Designing a minibinder against a bulb-type lectin domain protein

The target is a bulb-type lectin domain-containing protein from Pentapetalae.

Target sequence: MTSPNSNLATALLLLLSFQLLSTISEGIVPSGDTFSYVNEGDFGEYIVEYDADYRTLPPFSNPFQLCFYNTTPNTFTLALRMGTVRSESLMRWVWEANRGNPVGEKATLTLGTDGNLVLADSDGRIAWQTNTANKGVVGFQVLPTGNMVLHDGTGTFIWQASIPQLILSWWVNHSELVVLVSW

Starting minibinder: QFKSFEEMMEEFKENFREYQEFMEELMKREDDYDWTDEQFERYMYYMDRFREFEEFLREYEKENQ

Co-folded model of the target and the binder:
């Protein structure tokens, strides 16, 4: 009744599944992919005509740039800017992390090994976070679509900016989520 | 006057489908393409629709406790 090839294939699939489950359940952001960006330094070359200063952060996918911006001194918002410095009339803030809960100079945006993305003020007060600690996150990306994602080792999105998490929890058709993985 | 959960869910699905089609067209463009004001406004329109649906779901969950 049993085929030697069937038993070997089954054992191999079980071994591979165990290795994948172990990696996913213990997924950690590699130390080389962690970051802690600080709200400091000179403002960007353009002062947007909308009466706001900004500082760019490394995460970028044209035309989307992660920034701190402020319209009042020492009152910053972590936000995603769409547009280029050559096209001031097209610059827009398309996403904001800490709406209504601003931070000051020396605030930090940190992705640690546990996979939580945290915006903290200089005194350590958490202004915003993804609440993704120990959920298998291995990396963060800004996508060409303007989405920002925390993903696991298989590329599945653990958190994303463009679709609020509450909506995803009510969504019953997983085929829609597969489409979102590519962008 | 009042939209049912089913009506709101169908509106979200239609907005999401339109958003997917819109973004698929934009992703055919070159990496340094500058979006137009209309494209930016349409992008924001969809983001606002998703935020509105999120708020609806929060209210719905509160009513079903």
């Amino acid at each position: 009744m049993t085929s030697p090839n069937s038993n070997l294939a089954t054992a191999l699939l079980l071994l591979l599944s165990f290795q994948l489950l172990s990696t996913i359940s213990e997924g950690i952001v590699p130390s080389g992919d962690t970051f802690s960006y600080v709200n400091e330094g000179d403002f960007g070359e353009y002062i947007v005509e909308y009466d706001a200063d900004y500082r760019t952060l490394p995460p970028f996918s044209n035309p989307f740039q992660l920034c701190f911006y402020n319209t009042t001194p020492n009152t910053f918002t972590l936000a995603l800017r769409m547009g280029t410095v050559r096209s001031e009339s097209l610059m827009r803030w398309v996403w904001e992390a800490n709406r209504g809960n601003p931070v000051g100079e020396k605030a930090t945006l940190t992705l640690g090994t546990d996979g939580n993305l945290v915006l903290a003020d200089s005194d350590g007060r958490i202004a915003w976070q993804t609440n993704t600690a120990n959920k298998g996150v291995v990396g963060f990306q800004v996508l060409p679509t303007g989405n920002m994602v925390l993903h696991d080792g298989t590329g599945t999105f653990i958190w994303q900016a463009s679709i609020p998490q509450l909506i995803l929890s009510w969504w019953v058709n997983h085929s829609e989520l597969v489409v979102l993985v590519s962008w | 006057q009042f939209k049912s959960f089913e009506e709101m869910m169908e509106e979200f699905k239609e907005n999401f489908r339109e958003y997917q089609e819109f973004m698929e067209e934009l992703m055919k463009r070159e990496d340094d393409y500058d979006w137009t004001d209309e494209q930016f406004e349409r992008y924001m329109y969809y983001m606002d629709r998703f935020r509105e649906f999120e708020e609806f779901l929060r209210e719905y969950e509160k009513e079903n406790q």

All structures and effects here are computed, so each verdict comes from a prediction and not from an assay.

What happens with E54→N, in the binder's second helix? Result: predicted binding is essentially unchanged. The glutamate lies against the target's P164, L166 and I167, while the shorter, neutral asparagine reaches only P164. The lost contacts seem to count for little, and the starting design remains the baseline.

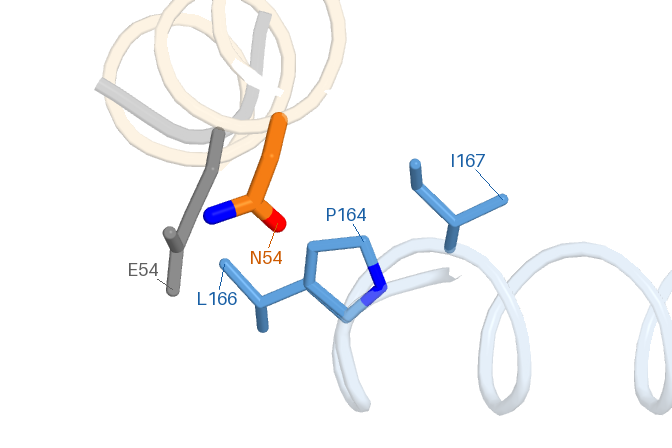
E54→N beside P164, L166 and I167, with the old side chain in gray, the new one in orange and target residues in blue. These views use one predicted model apiece and draw its polar contacts as dashes; the text follows the consensus of the predictions, so the two can differ.

How does F40→M fare, nearer the start of that helix? Result: the modelled interaction gets stronger. Phenylalanine rests on the target's M82, R92 and V94. Methionine keeps M82 and trades the other two for P63, G83 and L90. A flexible nonpolar chain may follow these target loops better than a rigid ring does. This variant becomes the baseline.

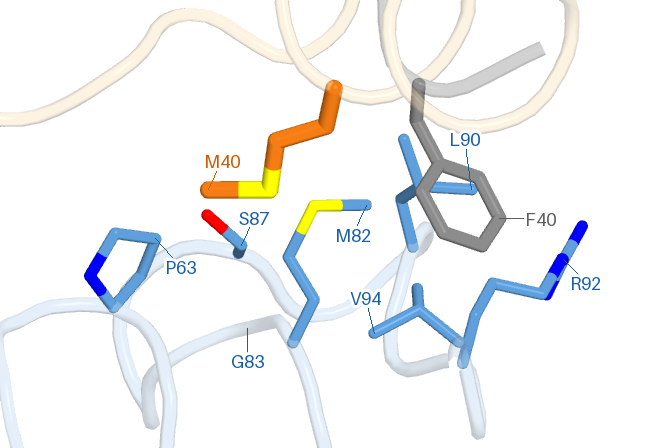
F40→M with target residues P63, M82, G83, L90, R92 and V94.

What about F16→E/L57→E, one replacement in each helix? Result: the pair is predicted to impair binding. F16 touches the target's I163 and W171, and L57 touches L166, I167 and W170. Neither glutamate holds a lasting contact. The binder also shifts, and its residues 19, 20 and 23 let go of the target's W183. Charged groups are probably poor partners for this oily surface, though the two effects cannot be separated. Both replacements are dropped.

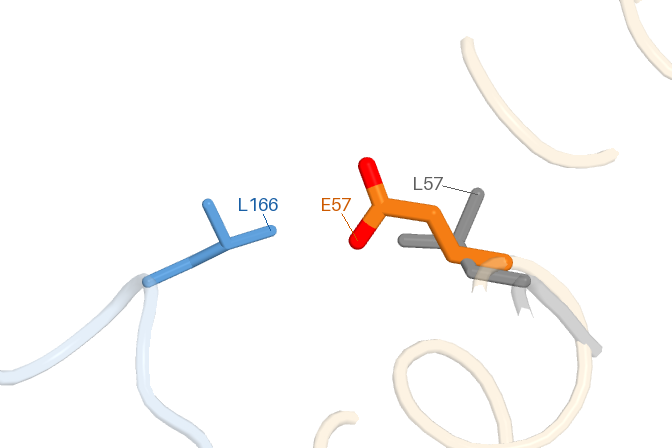
L57→E near the target's L166, with the old binder laid onto the new pose.

What does M44→F do in the second helix? Result: it is favored by the calculation. Both side chains meet the same target residues, M82, R92 and V94, so the ring may simply cover that patch more fully. Farther off, D34 in the binder's connecting loop gains a hydrogen bond to the target's N62. F44 joins M40 in the baseline.

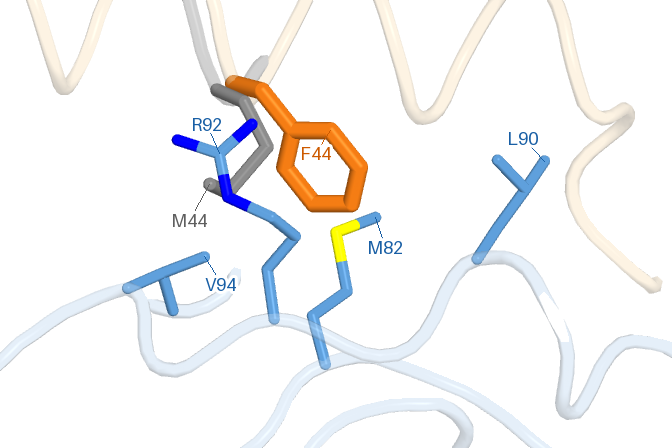
M44→F with target residues M82, L90, R92 and V94.

Where does F53→M/E55→D lead, further along the same helix? Result: the variant is predicted to stabilize the complex. Methionine retains the phenylalanine's contact with the target's I167. E55 has no regular partner, but the shorter aspartate forms a salt bridge with the target's R99. The binder's E54 now pairs with R99 too, and its F50 meets the target's P164, although binder R58 comes close to R99's like charge. The new charge pairs are a plausible source of the gain, but neither replacement is tested alone. Both are carried forward.

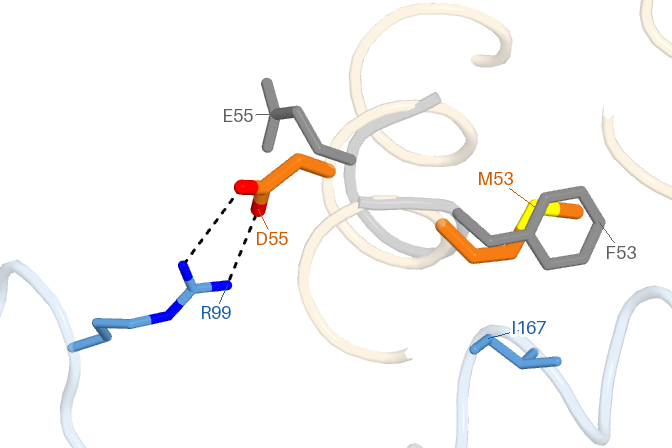
F53→M/E55→D with the target's R99 and I167.

What does E54→N do in this new setting? Result: the calculation shows no real preference. Asparagine gives up the salt bridge to the target's R99, keeps P164 and adds I167. The new contact may offset the loss, or the neighboring D55 may be partner enough for the arginine. The baseline keeps E54.

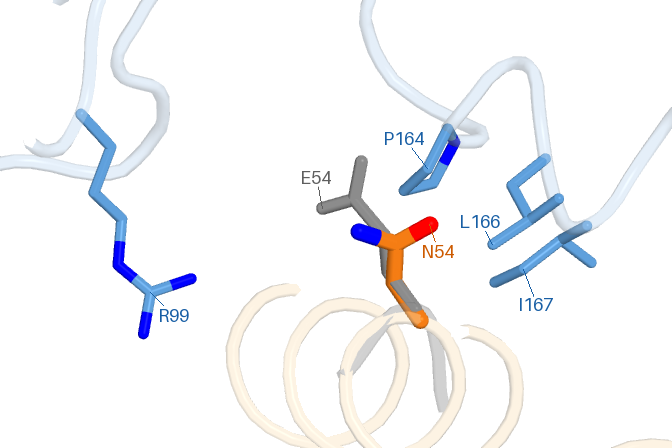
E54→N with target residues R99, P164, L166 and I167.

How does the binder respond to M40→N? Result: the replacement is expected to hurt. In the current baseline, methionine's steady partner is the target's M82. Asparagine touches both M82 and L90, so lost contacts are not the explanation. More likely, a polar amide pays for shedding water and gets little back from nonpolar neighbors. M40 stays.

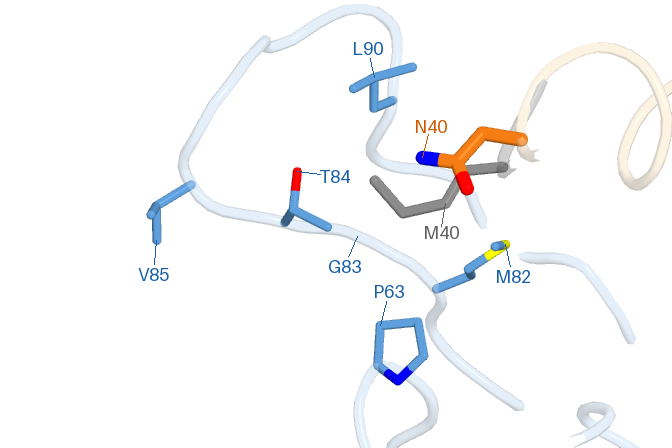
M40→N with target residues P63, M82, G83 and L90.

What comes of D34→N, in the loop between the binder's helices? Result: the modelled interaction stays about level. The aspartate's hydrogen bond to the target's N62 disappears, and asparagine finds no lasting partner. The backbone of binder Y33 bonds to N62 instead, which may make up the difference. D34 is retained.

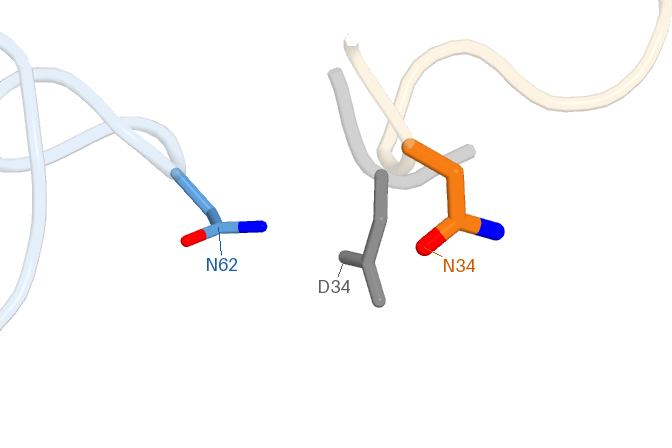
D34→N beside the target's N62.

What if the replacements are F16→Y/E54→N? Result: together they are predicted to improve binding. F16, in the first helix, contacts the target's I163, W171 and V179. Tyrosine lies on P164 and L168 instead and hydrogen bonds to Q165, combining a nonpolar ring with a polar tip. N54 exchanges the glutamate's partners, R99 and P164, for I163 and I167.

The surroundings adjust as well. Binder F12 gains the target's P164 and L168, and binder M9 gains W171, while a few contacts go, including a salt bridge from binder K13 to target E176. Since E54→N alone makes little difference on this same baseline, the tyrosine is the likelier cause, though the two could cooperate. Both enter the baseline.

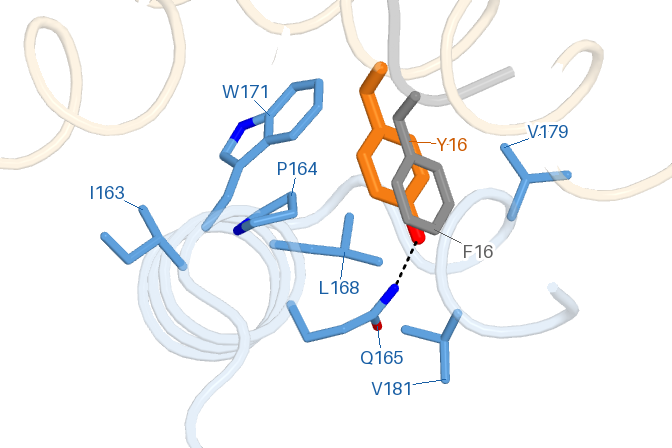
F16→Y with target residues I163, P164, Q165, L168, W171 and V179.

What is the effect of W35→F/D37→H, where the binder's loop runs into its second helix? Result: the variant is strongly disfavored by the calculation. Phenylalanine preserves the tryptophan's contacts with the target's P63 and F64 and adds M82. D37 hydrogen bonds to the target's S87 and the backbone of E88 and rests against S89, whereas histidine only touches L90. Binder M40 also slips off the target's P63 and G83. Losing the aspartate's hold on the loop is an appealing explanation, but the smaller ring at 35 may share the blame. Neither is kept.

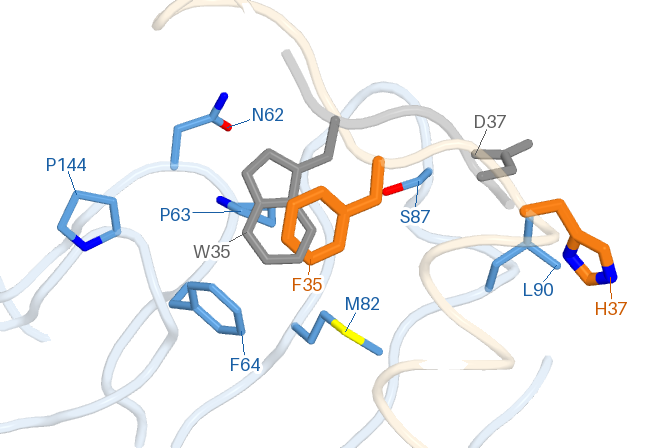
W35→F/D37→H with target residues P63, F64, M82, S87 and L90.

How does F44→Q play out? Result: the modelled interaction gets much weaker. The ring now sits against the target's E49 and R92. Glutamine leaves E49, touches R92 and V94, and hydrogen bonds to R92 and the backbone of W93. Meanwhile, binder F12 and Y16 both lose the target's P164. Phenylalanine has outdone both methionine and glutamine here, which suggests that a broad, flat surface is worth more at this spot than extra hydrogen bonds. The baseline keeps F44.

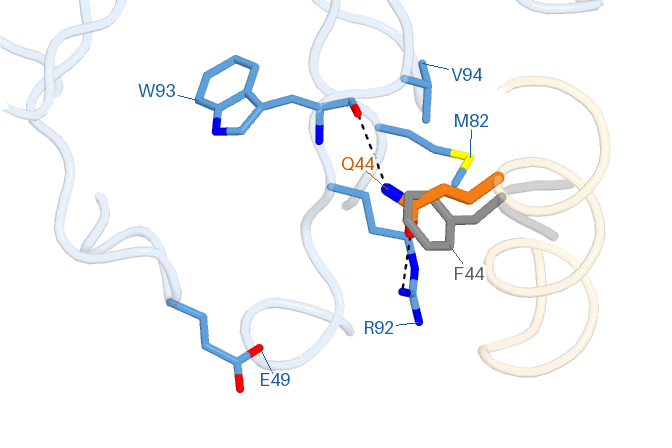
F44→Q with target residues E49, R92, W93 and V94.

What follows from F12→I/E24→K in the first helix? Result: the pair is predicted to destabilize the complex. F12 spans the target's P164, I167, L168 and W171, while the smaller, branched isoleucine reaches only I167 and W171. E24 just grazes the target's W183, and lysine has no consistent contact. Reduced coverage at 12 could account for the decline, although the charge reversal cannot be ruled out. The baseline is unchanged.

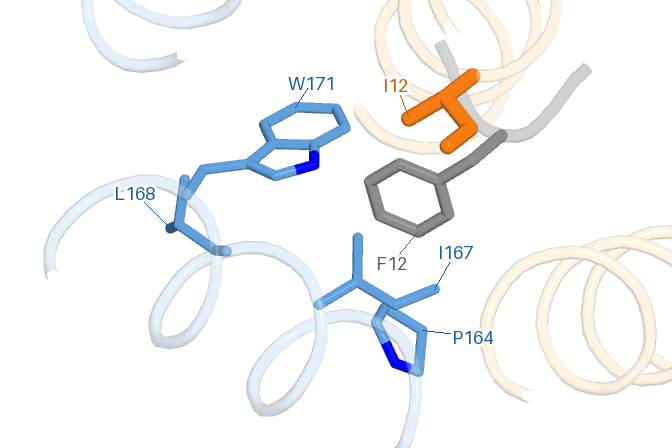
F12→I with target residues P164, I167, L168 and W171.

And what of F12→W/R58→E? Result: this combination is expected to hurt binding. Tryptophan is larger than phenylalanine, yet it holds only the target's I167 and L168, losing P164 and W171. R58, in the second helix, only brushes the target's W170, and glutamate makes no steady contact. With both a smaller and a larger side chain covering less, position 12 seems to call for a particular shape, though each test includes a second replacement. F12 and R58 remain.

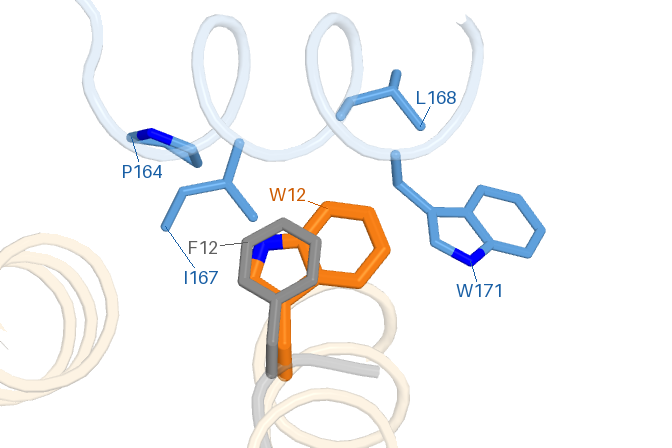
F12→W with target residues P164, I167, L168 and W171.

What happens with M47→K/L57→F in the second helix? Result: the variant is predicted to impair binding severely. Position 47 makes only glancing contact, with the target's V94 and P164 as methionine and with V94 and S162 as lysine. At 57, phenylalanine keeps the leucine's contact with the target's I167 but swaps W170 for L166. Binder Y16 also loses P164 and its hydrogen bond to Q165. The bulkier ring may disturb the fit, or the lysine may bring a charge too close to nonpolar surface, and this variant cannot tell them apart. It is set aside.

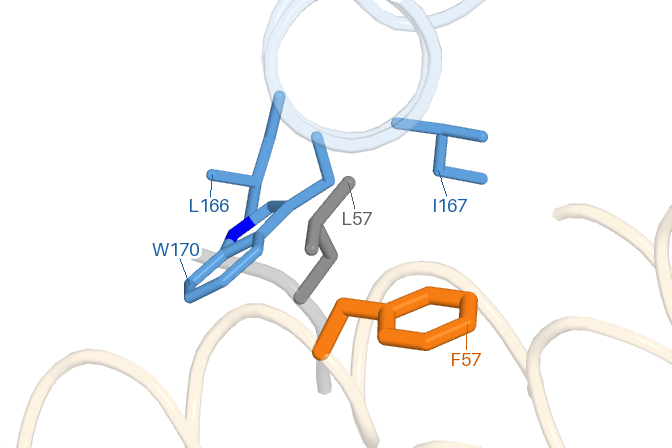
L57→F with target residues L166, I167 and W170.

How does D55→Y fare? Result: the calculation disfavors it. The aspartate's salt bridge to the target's R99 is gone, and tyrosine settles on nothing in its place. With N54 now neutral, D55 is the binder's only salt bridge to that arginine, which may be why it matters. D55 is kept.

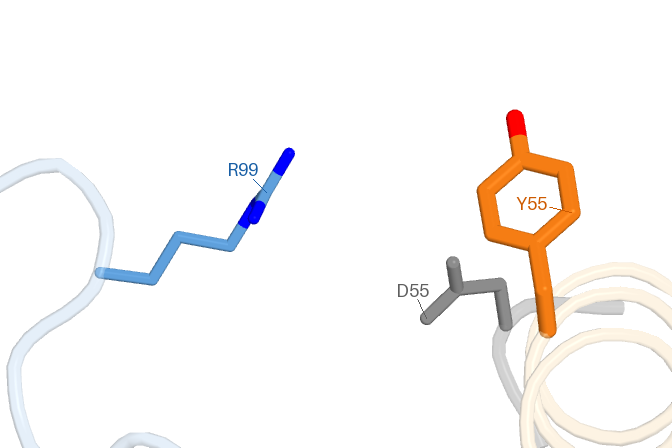
D55→Y beside the target's R99.

The best design overall carries F16→Y/F40→M/M44→F/F53→M/E54→N/E55→D. It is predicted to bind far better than the starting design, and its interface is modelled with confidence.

Final sequence: QFKSFEEMMEEFKENYREYQEFMEELMKREDDYDWTDEQMERYFYYMDRFREMNDFLREYEKENQ

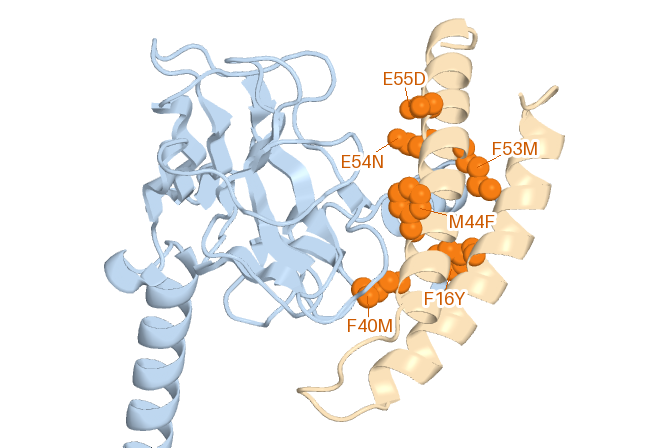
The final complex, with the target in pale blue, the binder in pale orange and side chains that differ from the start as orange spheres.

So what does this target want from a binder? Along its largely nonpolar stretch from I163 to W171, the predictions favor well-fitted hydrophobic side chains: phenylalanine at binder position 12, leucine at 57, and tyrosine at 16, whose hydroxyl can reach the target's Q165. They favor flexible methionine at 40, beside the target's P63 and M82, and a phenylalanine ring at 44, against its R92.

Among polar contacts, the predictions favor aspartate at binder position 55 for the target's R99. They also favor keeping the binder's W35 and D37, which hold the target's P63 and F64 and its S87 to S89 loop, though these two are only tested together. Positions 34 and 54 tolerate either their acid or asparagine.

The calculations argue against polar amides at 40 and 44 and against tyrosine in place of the acid at 55. On the weaker evidence of paired replacements, they also discourage glutamates at 16 and 57, a smaller or larger side chain at 12, and lysine at 47 combined with phenylalanine at 57.